Side-chain chemistry at the interface between a minibinder and a bacterial ATPase

The site on this ATPase from the Bacteroidota/Chlorobiota group posed a mixed chemical problem. A binder had to cover a largely hydrophobic helix while also meeting a region where exposed backbone and nonpolar groups lay among acidic and basic side chains. None of the designs was made or assayed, so all structures and effects on binding are predictions.

The target sequence, possibly a single domain of the protein, was: MLTKISLSLTVLMFWFAQGFSVQIAQEQSKSTEFKVYGECGMCKTRIENAAKIEGVKSASWDKESQMLKIDFNSTLVKLTDIHKNIAKVGHDTDKEKAEDGVYKKLPPCCKYERP

The starting binder sequence was: LEETFRQIVETFMQIMETAMRMMYLTRRLEEADARDPDPENPEAREIRRQLRKLHRRLMRLLRKLAMLHMIYMILAAQQ

In silico complex, binder last:
Amino acid sequence: MLTKISLSLTVLMFWFAQGFSVQIAQEQSKSTEFKVYGECGMCKTRIENAAKIEGVKSASWDKESQMLKIDFNSTLVKLTDIHKNIAKVGHDTDKEKAEDGVYKKLPPCCKYERP
Amino acid sequence: LEETFRQIVETFMQIMETAMRMMYLTRRLEEADARDPDPENPEAREIRRQLRKLHRRLMRLLRKLAMLHMIYMILAAQQ
Repeated sequence: MLTKISLSLTVLMFWFAQGFSVQIAQEQSKSTEFKVYGECGMCKTRIENAAKIEGVKSASWDKESQMLKIDFNSTLVKLTDIHKNIAKVGHDTDKEKAEDGVYKKLPPCCKYERP
Repeated sequence: LEETFRQIVETFMQIMETAMRMMYLTRRLEEADARDPDPENPEAREIRRQLRKLHRRLMRLLRKLAMLHMIYMILAAQQ
């Protein structure tokens, strides 16, 4: 049955659910940066896509500094999992090494000098 | 109109239940990390897996609520 009360309730439930959910997501947000080895713009895309696993809010890699800046929710994902996923696509980090086979399959412009 | 309102209430209740379960598991995660700070702590890793599952459910329910709310507003305007 359509009433002014029903319309008011639907609006209140909608806004409350949205606000409550945002609050939960923000409680454990962390920012950090770490070194990821790469050479070129194609590396930037590959590294950032690999870093954006579930729980990562943003990832930005800079080729000049070779630093990846990330914001993530520490209740959903651990930093070590982010490192491992980047290594999985062929890019060494300061904490995880890529498998040789994956590294060798990188495009020529992405064949950075391994540490 | 009545059916859409019922679905909105049901979806809202599911959102609240999901969110409360996530809050409970977040507390348990903090306790598990305190007991064993090892990055490979199996208890903490399992709780994170459950939290990711609930987070996906919460996102699906929020999208459903938005859709139902839009449908309700359209139907109400036709009255």

The binder comprised two helices joined by a loop. Together they faced the target's N-terminal helix, around T10, M13, F14, A17 and F20, as well as its E54 and its stretch from S74 to K84. Each round introduced mutations into the reference, the best design up to that point, and was judged against it.

Round 1 combined E2L and F12R in the binder's first helix. E2 had no stable contact with the target, whereas F12 rested on the target's M13, F16 and A17. The variant was predicted to bind far worse, and no reliable bound arrangement emerged. Placing a charge in a hydrophobic patch was a plausible cause, although the two mutations were not separated.

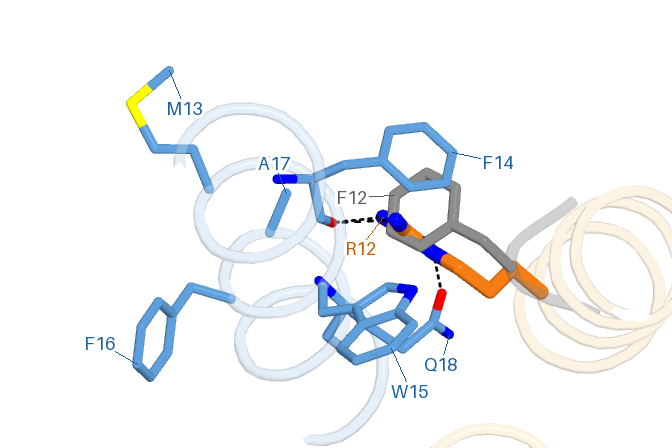
F12R beside the target's M13, F16 and A17, with the old side chain in gray, the new one in orange and target residues in blue. Here and below, any dashes link polar atoms that lie close in one sampled model; only those that persist from model to model count as bonds in the text.

Round 2 introduced R52Q in the second helix, where the arginine lay against the target's E54 and L76 and hydrogen-bonded to the L76 backbone. This was predicted to diminish binding severely, and the binder could not be placed with confidence. Glutamine, shorter and uncharged, may have been unable to reach the backbone or complement the nearby acid.

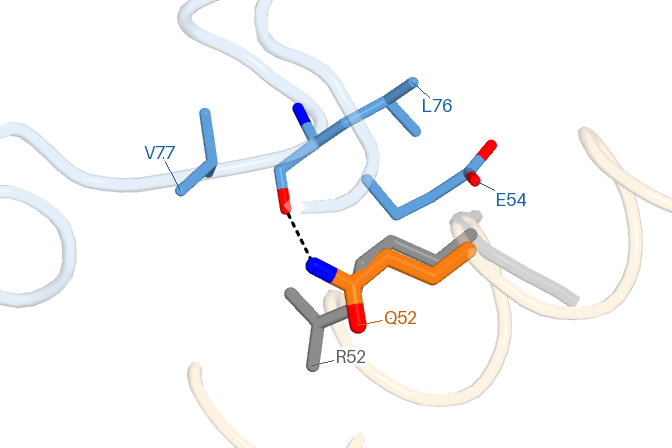
R52Q with the target's E54, L76 and V77.

In round 3, L29F enlarged a first-helix residue that touched the target's T75. The mutation was predicted to be harmful. The ring still met T75, but the binder's E40 switched its salt bridge from the target's K84 to K78, and the binder's E30 gained a hydrogen bond to the target's Q28. The extra bulk may have shifted this end of the interface.

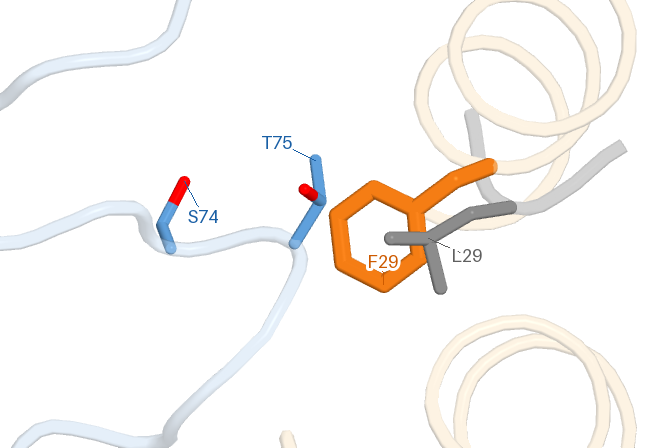
L29F with the target's S74 and T75.

Round 4 made L65M in the second helix, where leucine leaned on the target's F14. Predicted binding was essentially unchanged. Methionine only grazed F14, suggesting that close packing from this position mattered little.

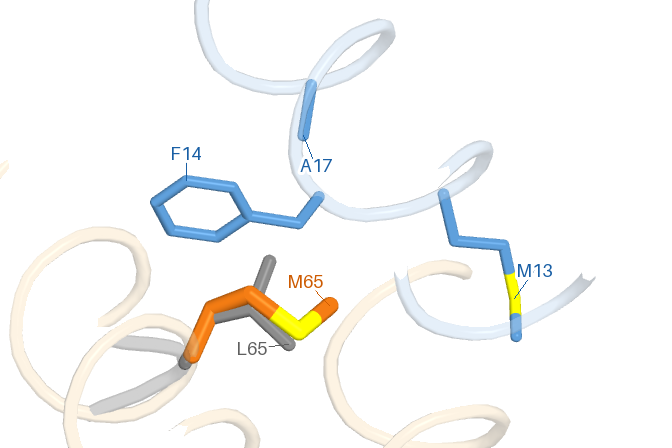
L65M with the target's M13, F14 and A17.

The R56H mutation of round 5 replaced a second-helix arginine that lay against the target's E54 and formed a salt bridge with it. The resulting design was predicted to bind worse. Histidine kept the contact and offered a hydrogen bond, but a mostly neutral ring was probably a poor substitute for a positive charge. The binder's I8 also lost touch with the target's M13.

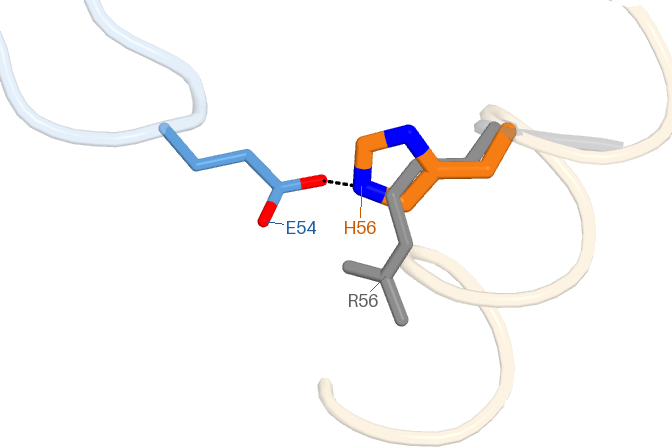
R56H with the target's E54.

Round 6 turned to the binder's loop with P39D. The proline only brushed the target's K78 and T80. The change was predicted to boost binding and was carried forward. Aspartate formed salt bridges with the target's K78 and K84 and a hydrogen bond to T80, which apparently outweighed its proximity to the like-charged D81.

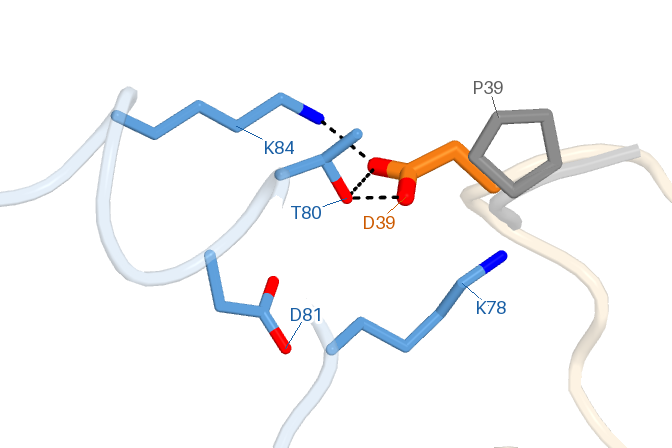
P39D with the target's K78, T80, D81 and K84.

In round 7, L51M altered a second-helix leucine that, in the new reference, made only glancing contact with the target's T75 and L76. This design was predicted to bind better and became the reference. Methionine settled against T75, as did the binder's T26. A flexible, unbranched chain probably followed this surface more closely than leucine could.

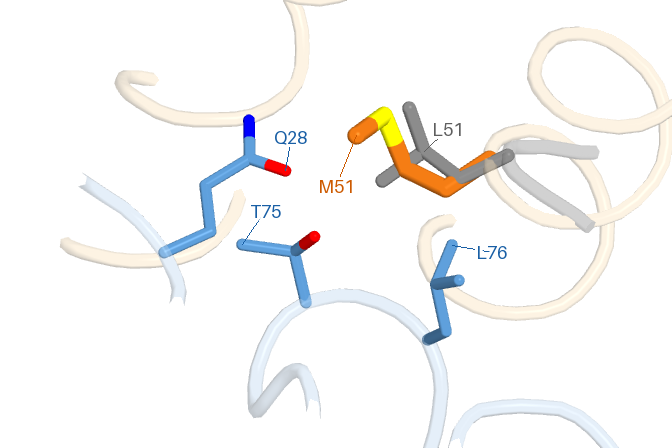
L51M with the target's Q28, T75 and L76.

Round 8 paired V9M with M51F. The binder's V9 touched the target's M13, and its M51 touched T75. Together the mutations were predicted to be very harmful. M9 stayed on M13 and F51 reached both T75 and L76, but the binder's T26 lost T75 and its R48 lost L76. A rigid ring may have crowded its neighbours, though V9M could also have been responsible.

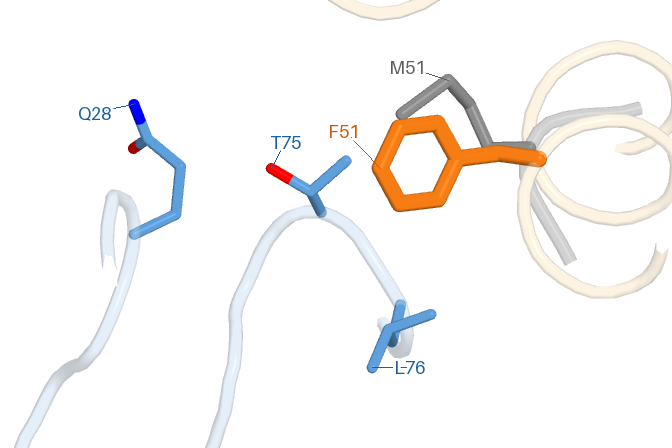
M51F with the target's Q28, T75 and L76.

Round 9 placed an acid at the binder position that touched the target's F14, through L65D. It was predicted to be harmless, though it brought no gain. Aspartate hydrogen-bonded to the target's Q18, and the binder's L62 moved from the target's A17 to S21. Together with L65M, this suggested an edge position open to either polar or nonpolar chemistry.

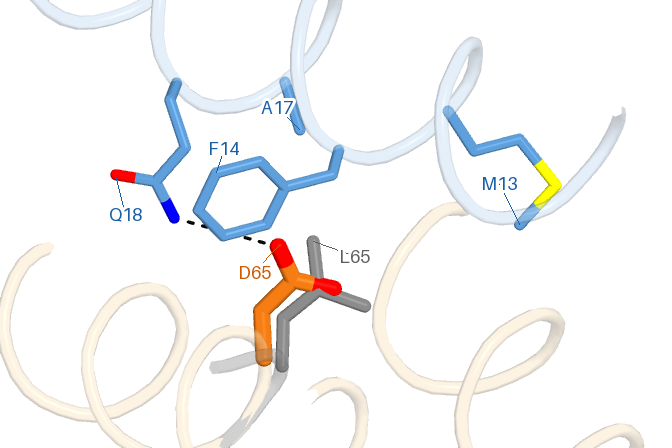
L65D with the target's M13, F14, A17 and Q18.

In round 10, H55N replaced a second-helix histidine lying on the target's L76. The variant was predicted to bind about as well as the reference. Asparagine maintained the contact, so the ring appeared dispensable.

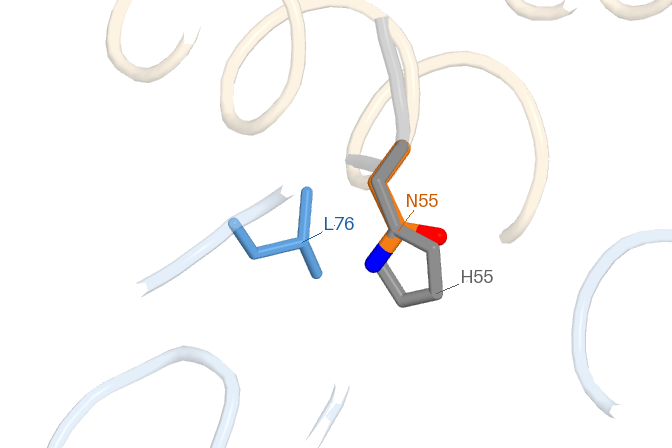
H55N with the target's L76.

Round 11 tested M51D, exchanging the methionine that covered the target's T75. Binding was predicted to diminish. Aspartate hydrogen-bonded to T75 and touched L76, while the backbone of the binder's P37 lost a hydrogen bond to the target's K78. The new bond probably did not repay the cost of taking a carboxylate out of water beside a leucine.

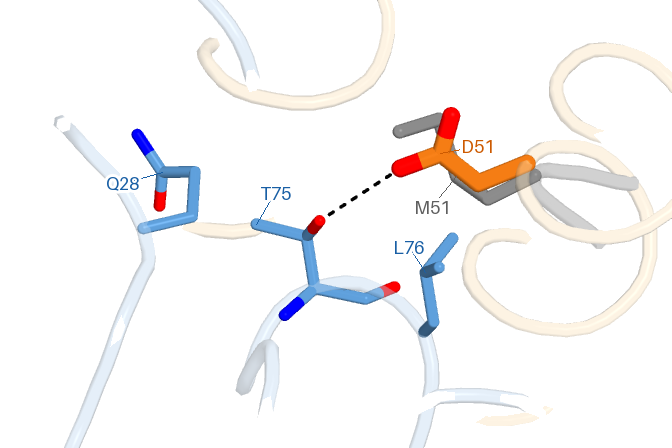
M51D with the target's Q28, T75 and L76.

Round 12 introduced A76H near the binder's C-terminus, where alanine scarcely reached the target's T3. The predicted effect was neutral. Histidine lay against the target's T3 and L7 and hydrogen-bonded to the T3 backbone, but such peripheral contacts may have been too exposed to add much.

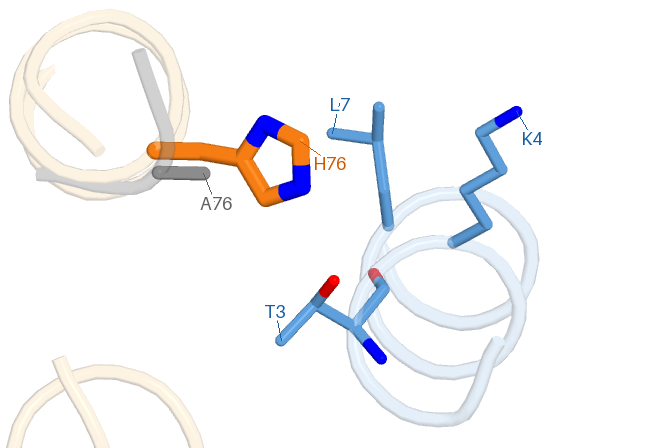
A76H with the target's T3, K4 and L7.

With F12W, round 13 enlarged the binder's ring over the target's M13, F16 and A17. This was predicted to be harmless, without improving on the reference. Tryptophan retained M13 and F16, gave up A17 and hydrogen-bonded to the M13 backbone. Either aromatic residue seemed to suit this hydrophobic patch.

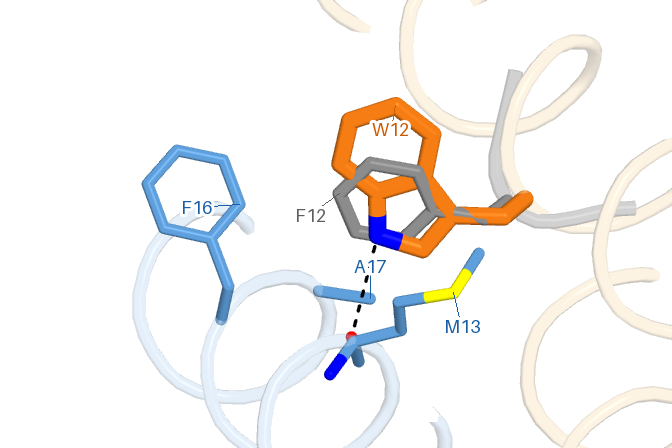
F12W with the target's M13, F16 and A17.

Round 14 combined E40K in the loop with L62Q in the second helix. E40 formed a salt bridge with the target's K84, and L62 sat on its A17. The pair left predicted binding about where it was. K40 found no stable partner, while Q62 hydrogen-bonded to the target's S21 and the A17 backbone. A loss and a gain may have cancelled, or neither change may have mattered much.

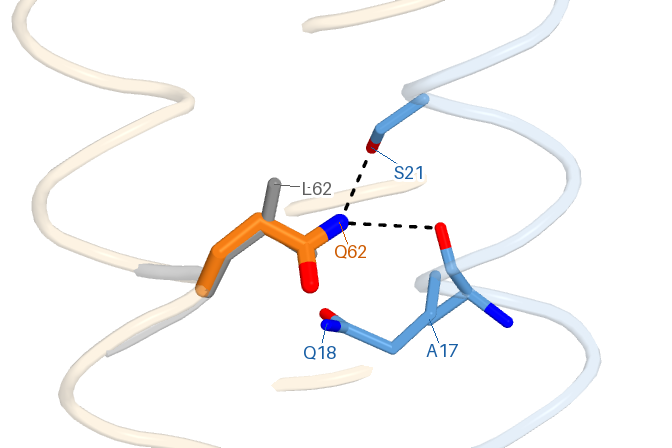
L62Q with the target's A17, Q18 and S21.

In round 15, L62F replaced the same leucine on the target's A17. The design was predicted to bind worse. Phenylalanine spread over the target's A17, Q18 and S21, but the binder's I15 lost A17 and its M51 lost T75. Unlike the slimmer glutamine, the ring may have wedged the partners apart.

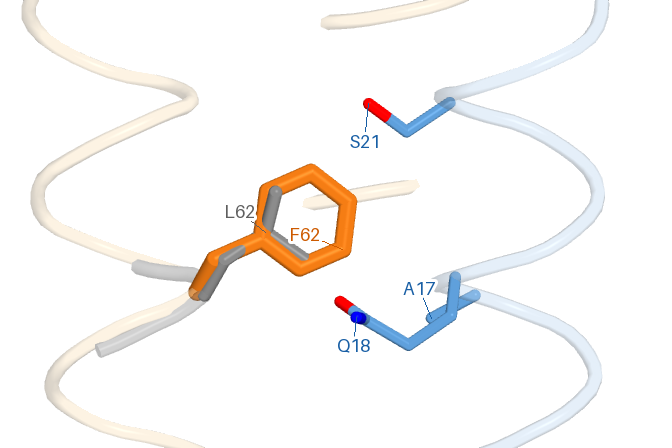
L62F with the target's A17, Q18 and S21.

Round 16 made A19L in the first helix, where alanine contacted the target's F20. No appreciable change in binding was predicted. Leucine reached the target's I24 as well, but the binder's T26 slipped off T75, perhaps offsetting the added hydrophobic contact.

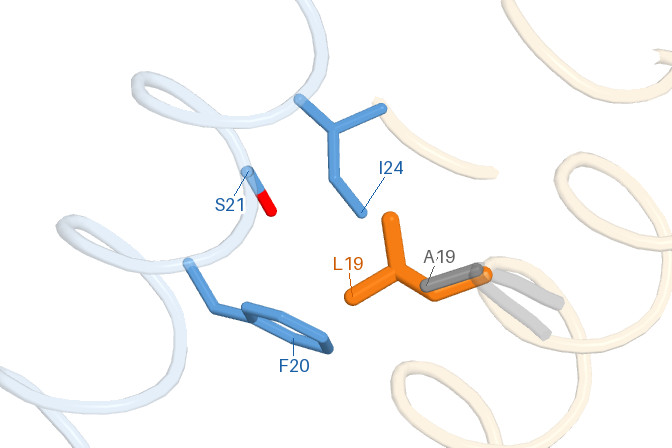
A19L with the target's F20, S21 and I24.

Round 17 brought together D33E in the first helix and H69Q in the second. D33 had no lasting target contact, while H69 lay on the target's T10, V11 and F14. The combination was predicted to be helpful, and both mutations entered the reference. E33 remained unengaged, whereas Q69 kept histidine's packing and added a hydrogen bond to T10. That bond was a plausible source of the gain, which came despite lost contacts from the binder's F5, P37 and M73, but neither mutation was examined alone.

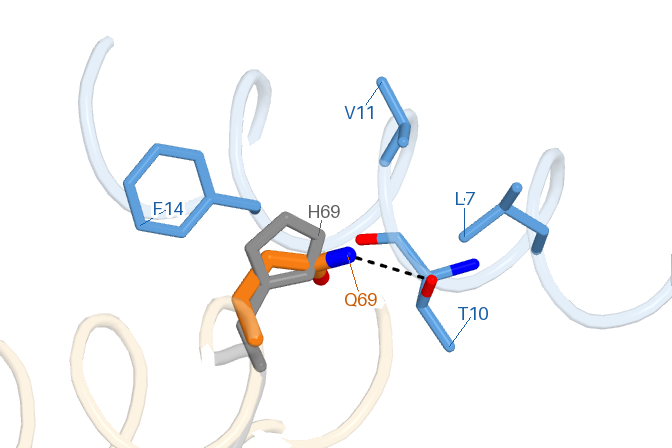
H69Q with the target's L7, T10, V11 and F14.

In round 18, R52A removed the arginine that lay along the target's E54 and L76 and bonded to the L76 backbone. This was predicted to diminish binding. Alanine hardly reached either residue. As with glutamine, the loss of arginine's length and charge was the likely cause, although the contacts did not explain why alanine was the less damaging.

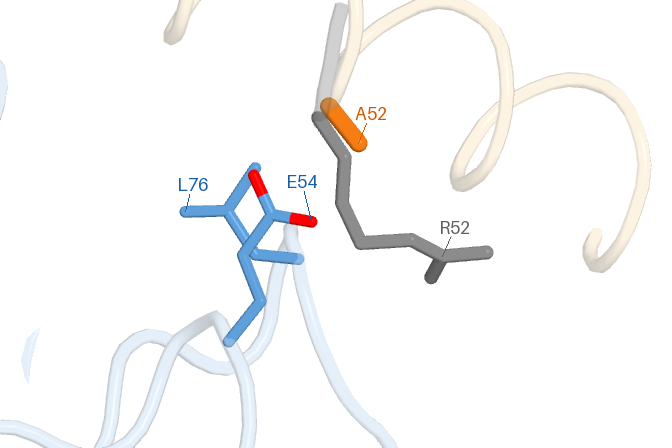
R52A with the target's E54 and L76.

Round 19 paired M16G in the first helix with R45Q in the second. M16 covered the target's F16, A17 and F20, and R45 formed a salt bridge with its D81 while lying near the like-charged K84. The variant was predicted to bind worse. Neither new residue held a steady contact, and the binder's M23 lost the target's I24. Lost hydrophobic cover, the broken salt bridge and glycine's tendency to loosen helices could each have contributed.

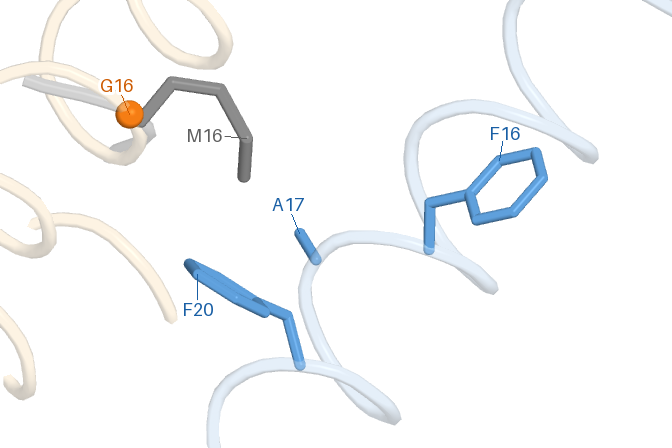
M16G with the target's F16, A17 and F20.

The best design overall came from round 17. It carried D33E, P39D, L51M and H69Q and was predicted to bind far better than the starting binder. Its interface was modelled with confidence, although D39 now simply rested on the target's T80, leaving the persistence of its earlier salt bridges in doubt.

Its sequence was: LEETFRQIVETFMQIMETAMRMMYLTRRLEEAEARDPDDENPEAREIRRQMRKLHRRLMRLLRKLAMLQMIYMILAAQQ

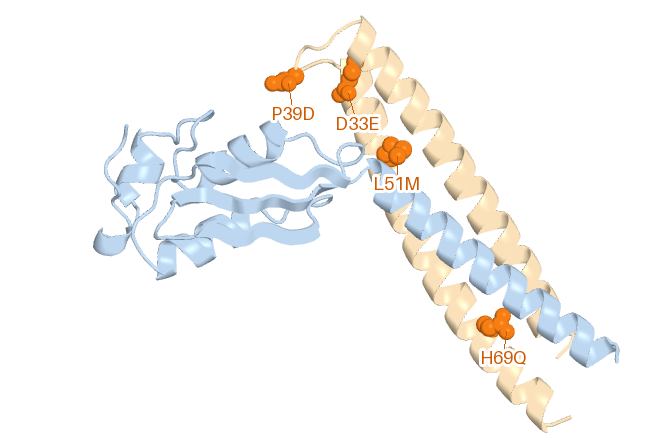
The final complex, with the target in pale blue, the binder in pale orange and side chains that differ from the start as orange spheres.

Along the target's N-terminal helix, the predictions favored hydrophobic cover for M13, F16, A17 and F20, supplied by an aromatic residue at binder position 12 and methionine at 16. They also favored glutamine at binder position 69, able both to pack and to hydrogen-bond at the target's T10. The support for M16 and Q69 came only from paired mutations.

At the other end of the site, the clearest predicted preferences were for arginine at binder positions 52 and 56, facing the target's E54 and, for R52, the L76 backbone. Flexible, nonpolar methionine was favored at binder position 51, against the target's T75, and aspartate at 39, near its K78, T80 and K84. The binder's R48 on the target's S74 to K78 and its R45 opposite D81 completed this region, though neither was varied alone. Binder positions 19, 55, 65 and 76 accepted the substitutions tried without predicted benefit.

The predictions disfavored shortening R52 or R56, putting an acid at binder position 51, and adding aromatic bulk at 29 or 62. Less certainly, they argued against a charge at 12, a ring at 51 and glycine at 16. Additional contacts were not sufficient in themselves, and the favored side chains were those that matched the local chemistry without crowding their neighbours.